The target is a Mov34/MPN/PAD-1 family protein from Sneathiella, or possibly one domain of it.

Target sequence: MIKLVLQDRDLAALADHAAACWPEEACALLVGQEGPGGERRVLRVEVSRNIAEDRTRFFEIDPGLRIRLERELRGQEHCIIGVWHSHPGGPAAPSDADARMVIERQFIWLISAVQDGKVVETNAFSPSPTYGFDPTTLTIITGD

Starting minibinder: NKLEKFLEKMAKKILKEFLEFIKEEGISIKDLRDIYKIFLLLFFREYRRLALNNKKFEKNIEEFYEITLEKFLELLKKF

Predicted complex (target, then binder):
Amino acid sequence: MIKLVLQDRDLAALADHAAACWPEEACALLVGQEGPGGERRVLRVEVSRNIAEDRTRFFEIDPGLRIRLERELRGQEHCIIGVWHSHPGGPAAPSDADARMVIERQFIWLISAVQDGKVVETNAFSPSPTYGFDPTTLTIITGD
Amino acid sequence: NKLEKFLEKMAKKILKEFLEFIKEEGISIKDLRDIYKIFLLLFFREYRRLALNNKKFEKNIEEFYEITLEKFLELLKKF
């Protein structure tokens, strides 16, 4: 069973970024490692500016950030394990547009619903082997 | 033939974007991993624009990727 573990401070940082971007979609990359039993642990988040042309409906991670992070993590035990984005006024669930954007099928997608500039729900999903998404267990932990 | 000419045009567009990107980011292309990752990102950015308007581009993405990459690499060797 795939499980994503996220620290409460990282969730708070994502929520701050979502608020700052509202009413546009906010996005970030998740850096971490695979833990015991196939669980994925987020060790830090890397917020990104949204470079999509229509940022109220779509997100696009800054490719400069993506490449700098890939180069930084090369040869390290940590890697990019997923992507986060917000849905201003929408559900904490993937859209058809999200399903069309899947490139790395091994990435976990973390999605936050935002209402009036505040994150109200956050859920995790894994791309299905063919198309679409399956729910993934999200566990929020305190510290370290 | 028609498809290959179209994908060759796409490869030229992606090459232009690639060269601008590496200049802007200060990247030296000595590592093939950087070349392939940047190409992947730019290809899918362009591909998404096409796929939003025409579903046939969704069906053969792997073939389109392979052909476009091959032509991109041929063009890049001249630099």

All structures and binding effects described here are computed predictions, not experimental measurements.

## Mutant 1: positions 37 and 38

With glutamine in place of Lys37 and valine in place of Ile38, both in helix 2, the binder is predicted to bind more weakly. Lys37 forms salt bridges with the target's Glu70 and Glu104; glutamine trades them for hydrogen bonds to Glu70 and Arg74. Valine still touches the target's Ile67, but is one carbon smaller. Either change could be responsible, and the starting design remains the current lead.

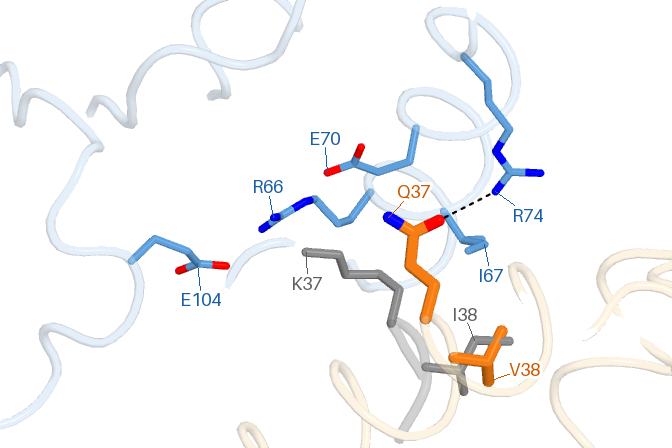
Gln37 and Val38 with target Arg66, Ile67, Glu70, Arg74 and Glu104, showing old side chains in gray, new ones in orange and target residues in blue. Here and below, any dashes link polar atoms that lie close in one sampled model; the text counts only contacts that most of the models share.

## Mutant 2: positions 48 and 51

Isoleucine in place of Arg48 and valine in place of Ala51 have a strongly negative predicted effect. No reliable bound arrangement emerges. Arg48, in helix 2, rests against the target's Met101 and hydrogen-bonds to its backbone, a bond that isoleucine's side chain cannot make. Ala51 has no stable contact, although valine's extra bulk may also matter.

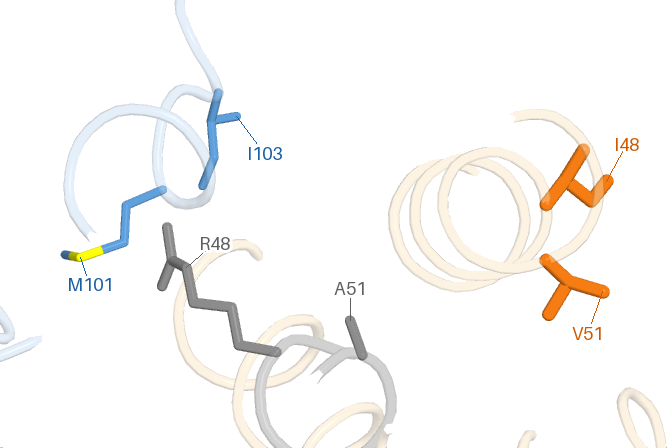
Ile48 and Val51, superimposed on the earlier pose, with target Met101 and Ile103.

## Mutant 3: positions 41 and 44

This mutant carries valine in place of Leu41 and asparagine in place of Phe44, and is predicted to bind more tightly. Position 41 shifts from the target's Arg66 and Ile67 to Pro63, while position 44 stays against Ile103. The binder's Leu40, Phe43 and Leu52 gain contacts, though Arg48 loses its hydrogen bond. Smaller side chains may let helix 2 settle more closely. Both substitutions enter the current lead.

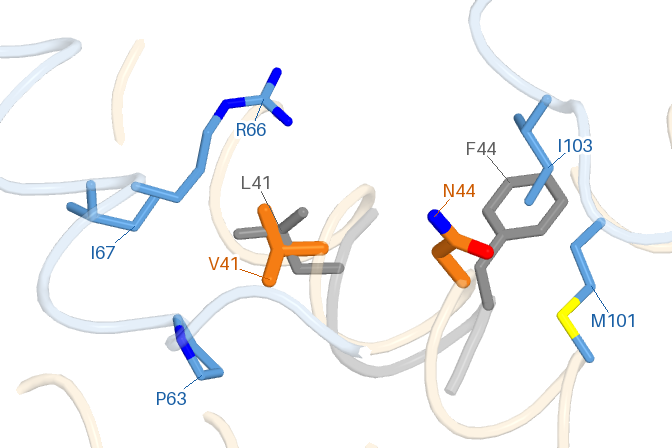
Val41 and Asn44 with target Pro63, Arg66, Ile67, Met101 and Ile103.

## Mutant 4: positions 31 and 40

Leucine in place of Asp31 and asparagine in place of Leu40 give much weaker predicted binding. Asp31, in a loop, forms a salt bridge with the target's Arg74, and Leu40, in helix 2, lies against its Glu104. Neither replacement keeps a stable contact, so either loss could contribute. The current lead stands.

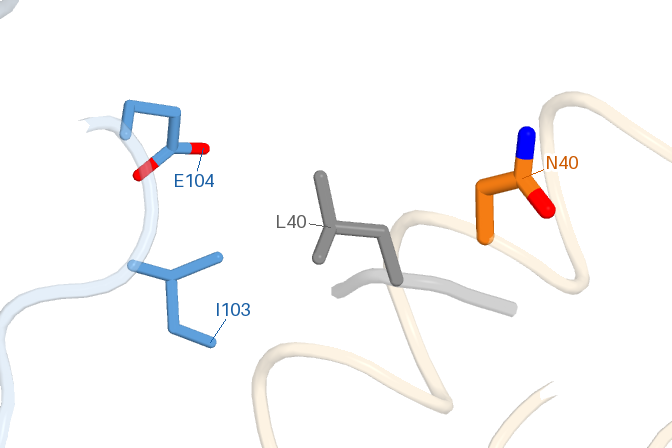
Asn40 with target Ile103 and Glu104.

## Mutant 5: positions 31 and 43

With glutamate in place of Asp31 and methionine in place of Phe43, the predicted effect is negative. Glutamate preserves the charge but only grazes the target's Arg74. In helix 2, flexible methionine loses the contact that the phenylalanine ring makes with the target's Ile103. Both substitutions look conservative, yet neither reproduces the original interaction.

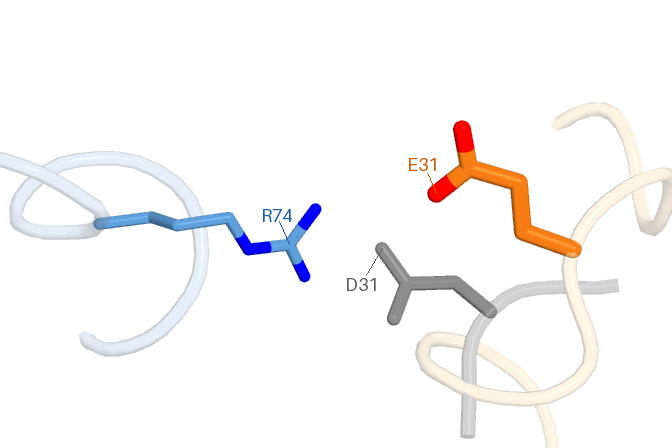
Glu31 with target Arg74.

## Mutant 6: position 37

Glutamine in place of Lys37, now alone, leaves predicted binding essentially unchanged. The salt bridge to the target's Glu70 and the contact with Ile67 give way to hydrogen bonds with Glu70 and Arg74, and a positive charge near Arg66 disappears. These changes seem to balance. That points to Val38 as the liability in mutant 1, although the backgrounds differ. The current lead keeps lysine.

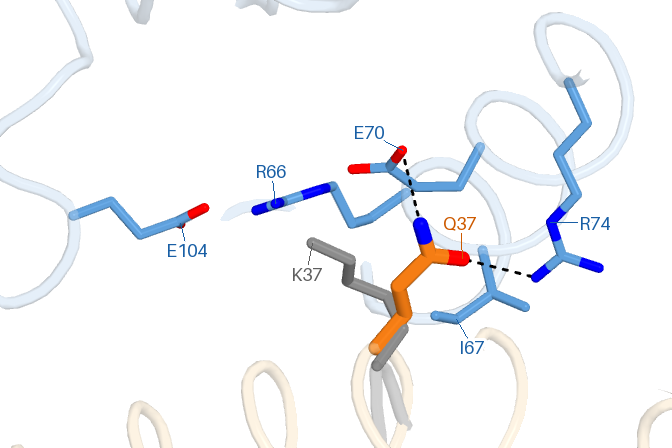
Gln37 with target Arg66, Ile67, Glu70, Arg74 and Glu104.

## Mutant 7: positions 34 and 58

Given glutamate in place of Asp34 and tyrosine in place of Glu58, the binder is predicted to bind far more weakly. In helix 2, Glu34 retains both salt bridges to the target's Arg71 and Arg74. In helix 3, Tyr58 touches the target's Arg100 and Tyr131 but gives up the salt bridge to Arg100. That loss, tyrosine's bulk or glutamate's extra length could each be costly.

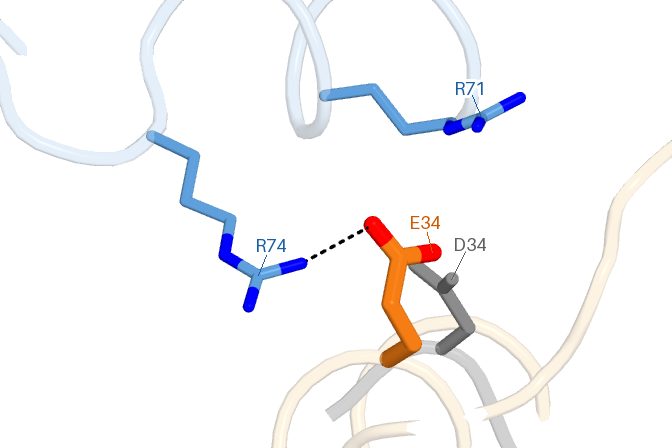
Glu34 with target Arg71 and Arg74.

## Mutant 8: position 61

For tyrosine in place of Ile61, in helix 4, the predicted effect is positive. Both residues contact the target's Ile103, but the broad ring may cover this hydrophobic side chain better. Elsewhere, the binder's Val41 adds contacts with Arg66 and Ile67, and Leu42 reaches Pro63. The gain comes despite the loss of Asp31's salt bridge, suggesting that this bridge is dispensable. Tyr61 joins the current lead.

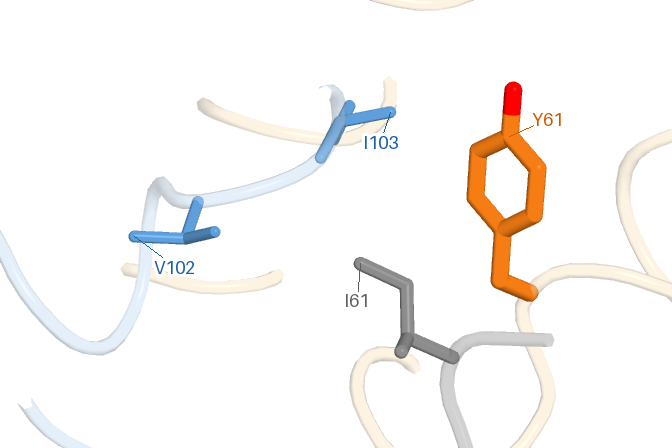
Tyr61 with target Val102 and Ile103.

## Mutant 9: position 49

Valine in place of Arg49 weakens predicted binding. This helix 2 arginine lies against the target's Glu60 and forms a salt bridge with it, whereas short, uncharged valine makes no lasting contact. The binder's Arg45 takes over the pairing with Glu60, apparently without fully compensating.

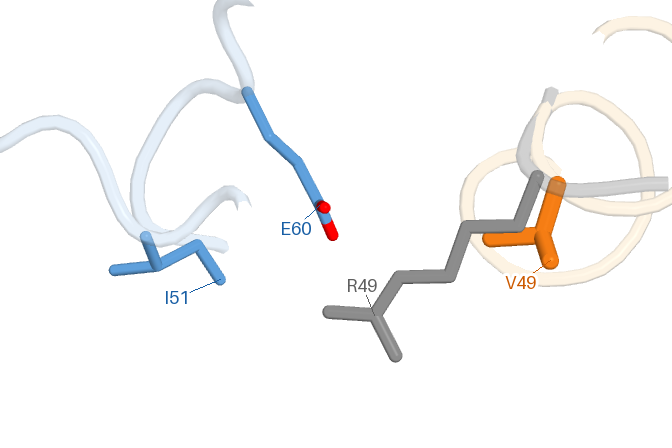
Val49 with target Ile51 and Glu60.

## Mutant 10: position 48

The mutant with histidine in place of Arg48 is predicted to bind much more weakly. Histidine keeps the hydrogen bond to the target's Met101 backbone and the contacts with Met101 and Ile103, but loses the salt bridge to Glu104. Nearby, the binder's Tyr47 leaves Ile103, and Ala51 loses its backbone hydrogen bond to Arg100. Arginine's reach and charge probably support this whole patch.

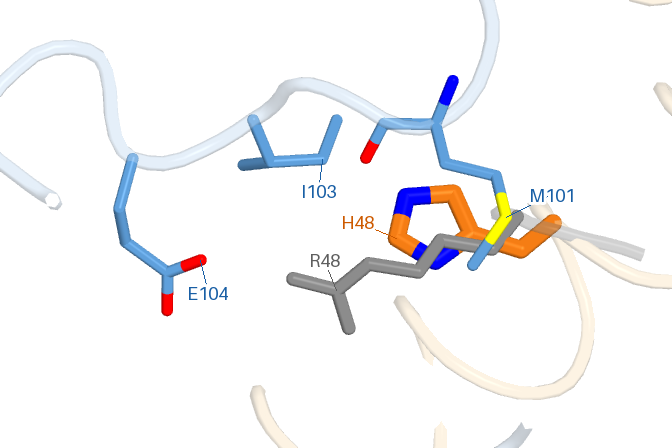
His48 with target Met101, Ile103 and Glu104.

## Mutant 11: positions 33 and 34

Here the substitutions are valine in place of Arg33 and tyrosine in place of Asp34, and the predicted effect is sharply negative. Valine stays against the target's Arg74 and removes a potential charge repulsion. Tyrosine touches the target's Arg71 and Arg74 and hydrogen-bonds to the Arg71 backbone, but forfeits both salt bridges. Their loss is a plausible cause, though this pair cannot establish it.

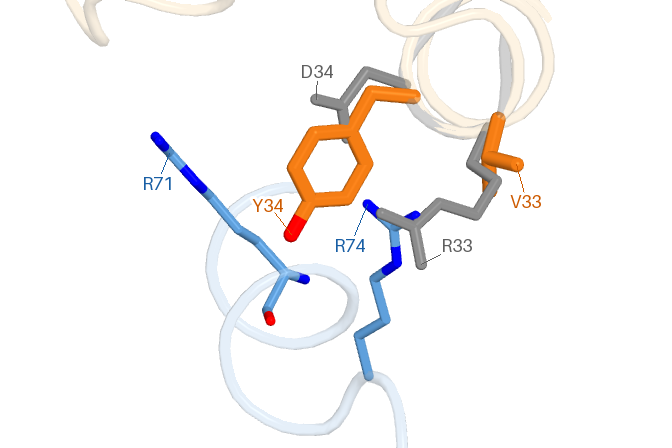
Val33 and Tyr34 with target Arg71 and Arg74.

## Mutant 12: position 38

Lysine in place of Ile38 makes predicted binding far weaker, and the complex can no longer be modelled with confidence. Ile38 supplies a hydrophobic partner for the target's Ile67. Lysine would put a positive charge on that nonpolar spot, near the target's Arg68 and Arg71, which probably makes it doubly unsuitable.

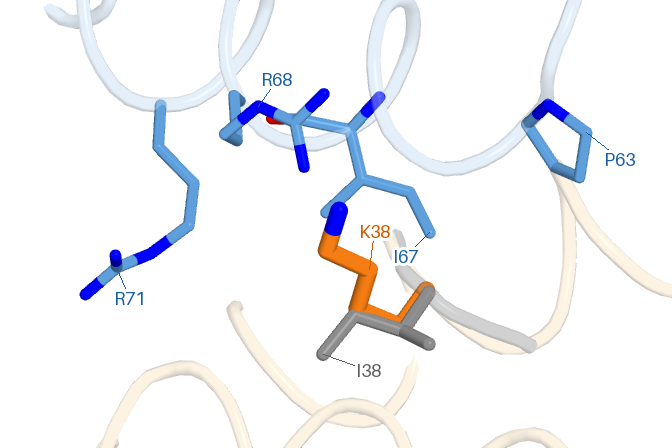
Lys38, superimposed on the earlier pose, with target Pro63, Ile67, Arg68 and Arg71.

## Mutant 13: position 58

With serine in place of Glu58, the predicted effect is neutral. In the current lead, this glutamate no longer has a stable target contact, and serine makes none either. Its charge appears unnecessary in this background, but serine offers no gain and is not adopted.

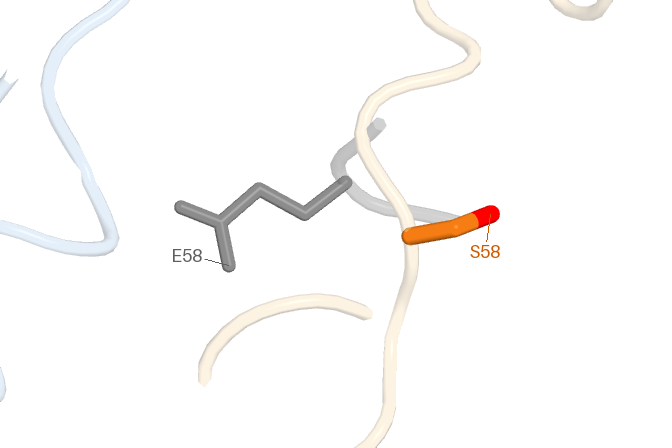
Ser58, with the previous binder superimposed on the new pose and no target residue near enough to draw.

## Mutant 14: position 61

Putting leucine in place of Tyr61 has a negative predicted effect. Leucine still touches the target's Ile103, but the binder's Leu42 leaves Pro63, and Arg48 loses both its Ile103 contact and its hydrogen bond to Met101. Tyrosine outperforms both isoleucine and leucine here, suggesting that its size or ring shape matters beyond simple hydrophobicity.

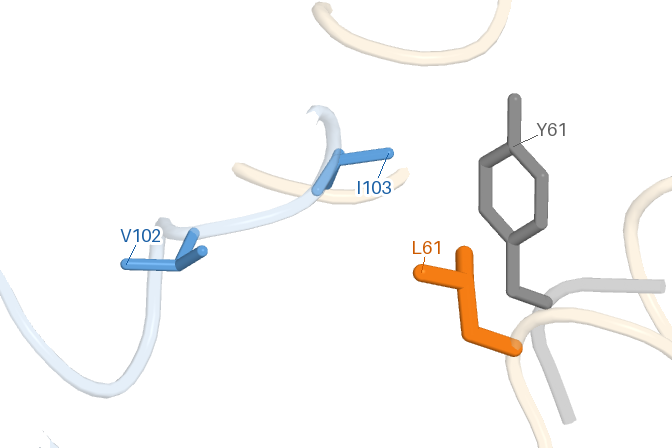
Leu61 with target Val102 and Ile103.

## Mutant 15: position 37

With arginine in place of Lys37, the binder is predicted to bind more weakly. Both residues lie against the target's Glu70 and form a salt bridge with it, so the contacts do not explain the difference. Since neutral glutamine is tolerated in mutant 6, charge alone does not seem to govern this position.

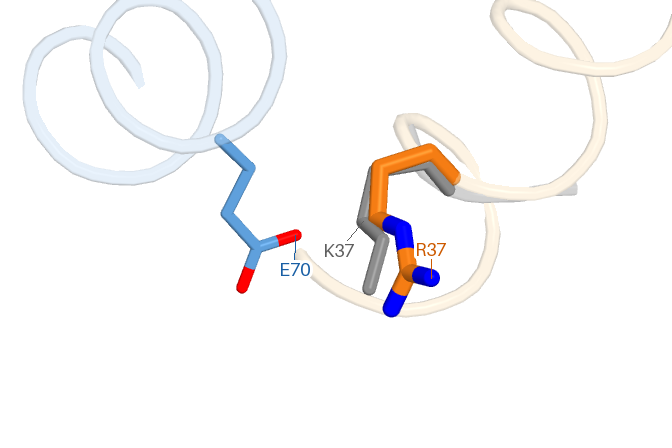
Arg37 with target Glu70.

## Mutant 16: position 34

On its own, tyrosine in place of Asp34 has a large negative predicted effect. The ring touches the target's Arg71, but the salt bridges to Arg71 and Arg74 are gone. This substitution is therefore enough to account for a drop like that of mutant 11, and it suggests that aromatic contact cannot replace a compact negative charge at these two arginines.

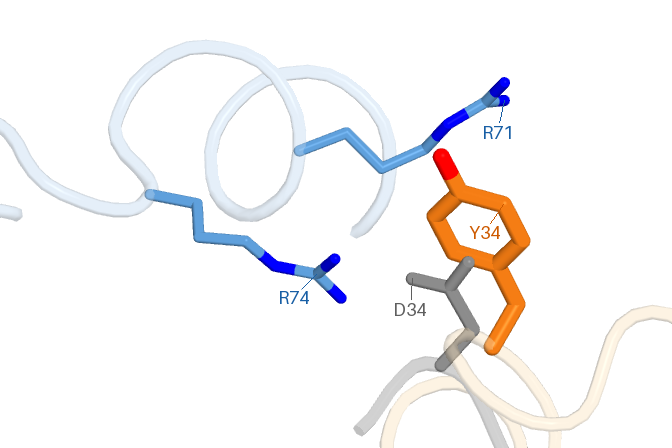
Tyr34 with target Arg71 and Arg74.

## The final design

The best design is mutant 8, with valine in place of Leu41, asparagine in place of Phe44 and tyrosine in place of Ile61. It is predicted to bind far more tightly than the starting design, and its interface is modelled with confidence.

Final sequence: NKLEKFLEKMAKKILKEFLEFIKEEGISIKDLRDIYKIFLVLFNREYRRLALNNKKFEKNYEEFYEITLEKFLELLKKF

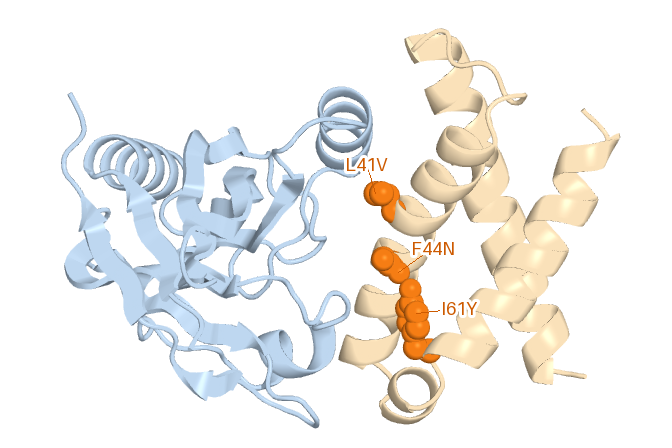
The final complex, with the target in pale blue, the binder in pale orange and side chains that differ from the start as orange spheres.

## What this target wants

The predictions favor a binder whose helix 2 covers two hydrophobic patches. At the target's Pro63, Gly64 and Ile67, they favor nonpolar side chains: Phe21, Ile38, Val41 and Leu42. Around the target's Ile103, they favor Tyr61, alongside Asn44 and Tyr47. The smaller residues at 41 and 44 are supported only as a pair.

Charges flank these patches. The clearest preferences are for the binder's Asp34, paired with the target's Arg71 and Arg74, and for its Arg48, which reaches Glu104 and the Met101 backbone. Arg49 is favored opposite the target's Glu60. Position 37, facing the target's Glu70, accepts lysine or glutamine, and position 58 accepts glutamate or serine.

The predictions argue against lysine at 38, tyrosine at 34, histidine at 48, valine at 49, arginine at 37 and the smaller aliphatic residues tried at 61. Leu40 and Phe43 are best retained too, although each was replaced only together with Asp31.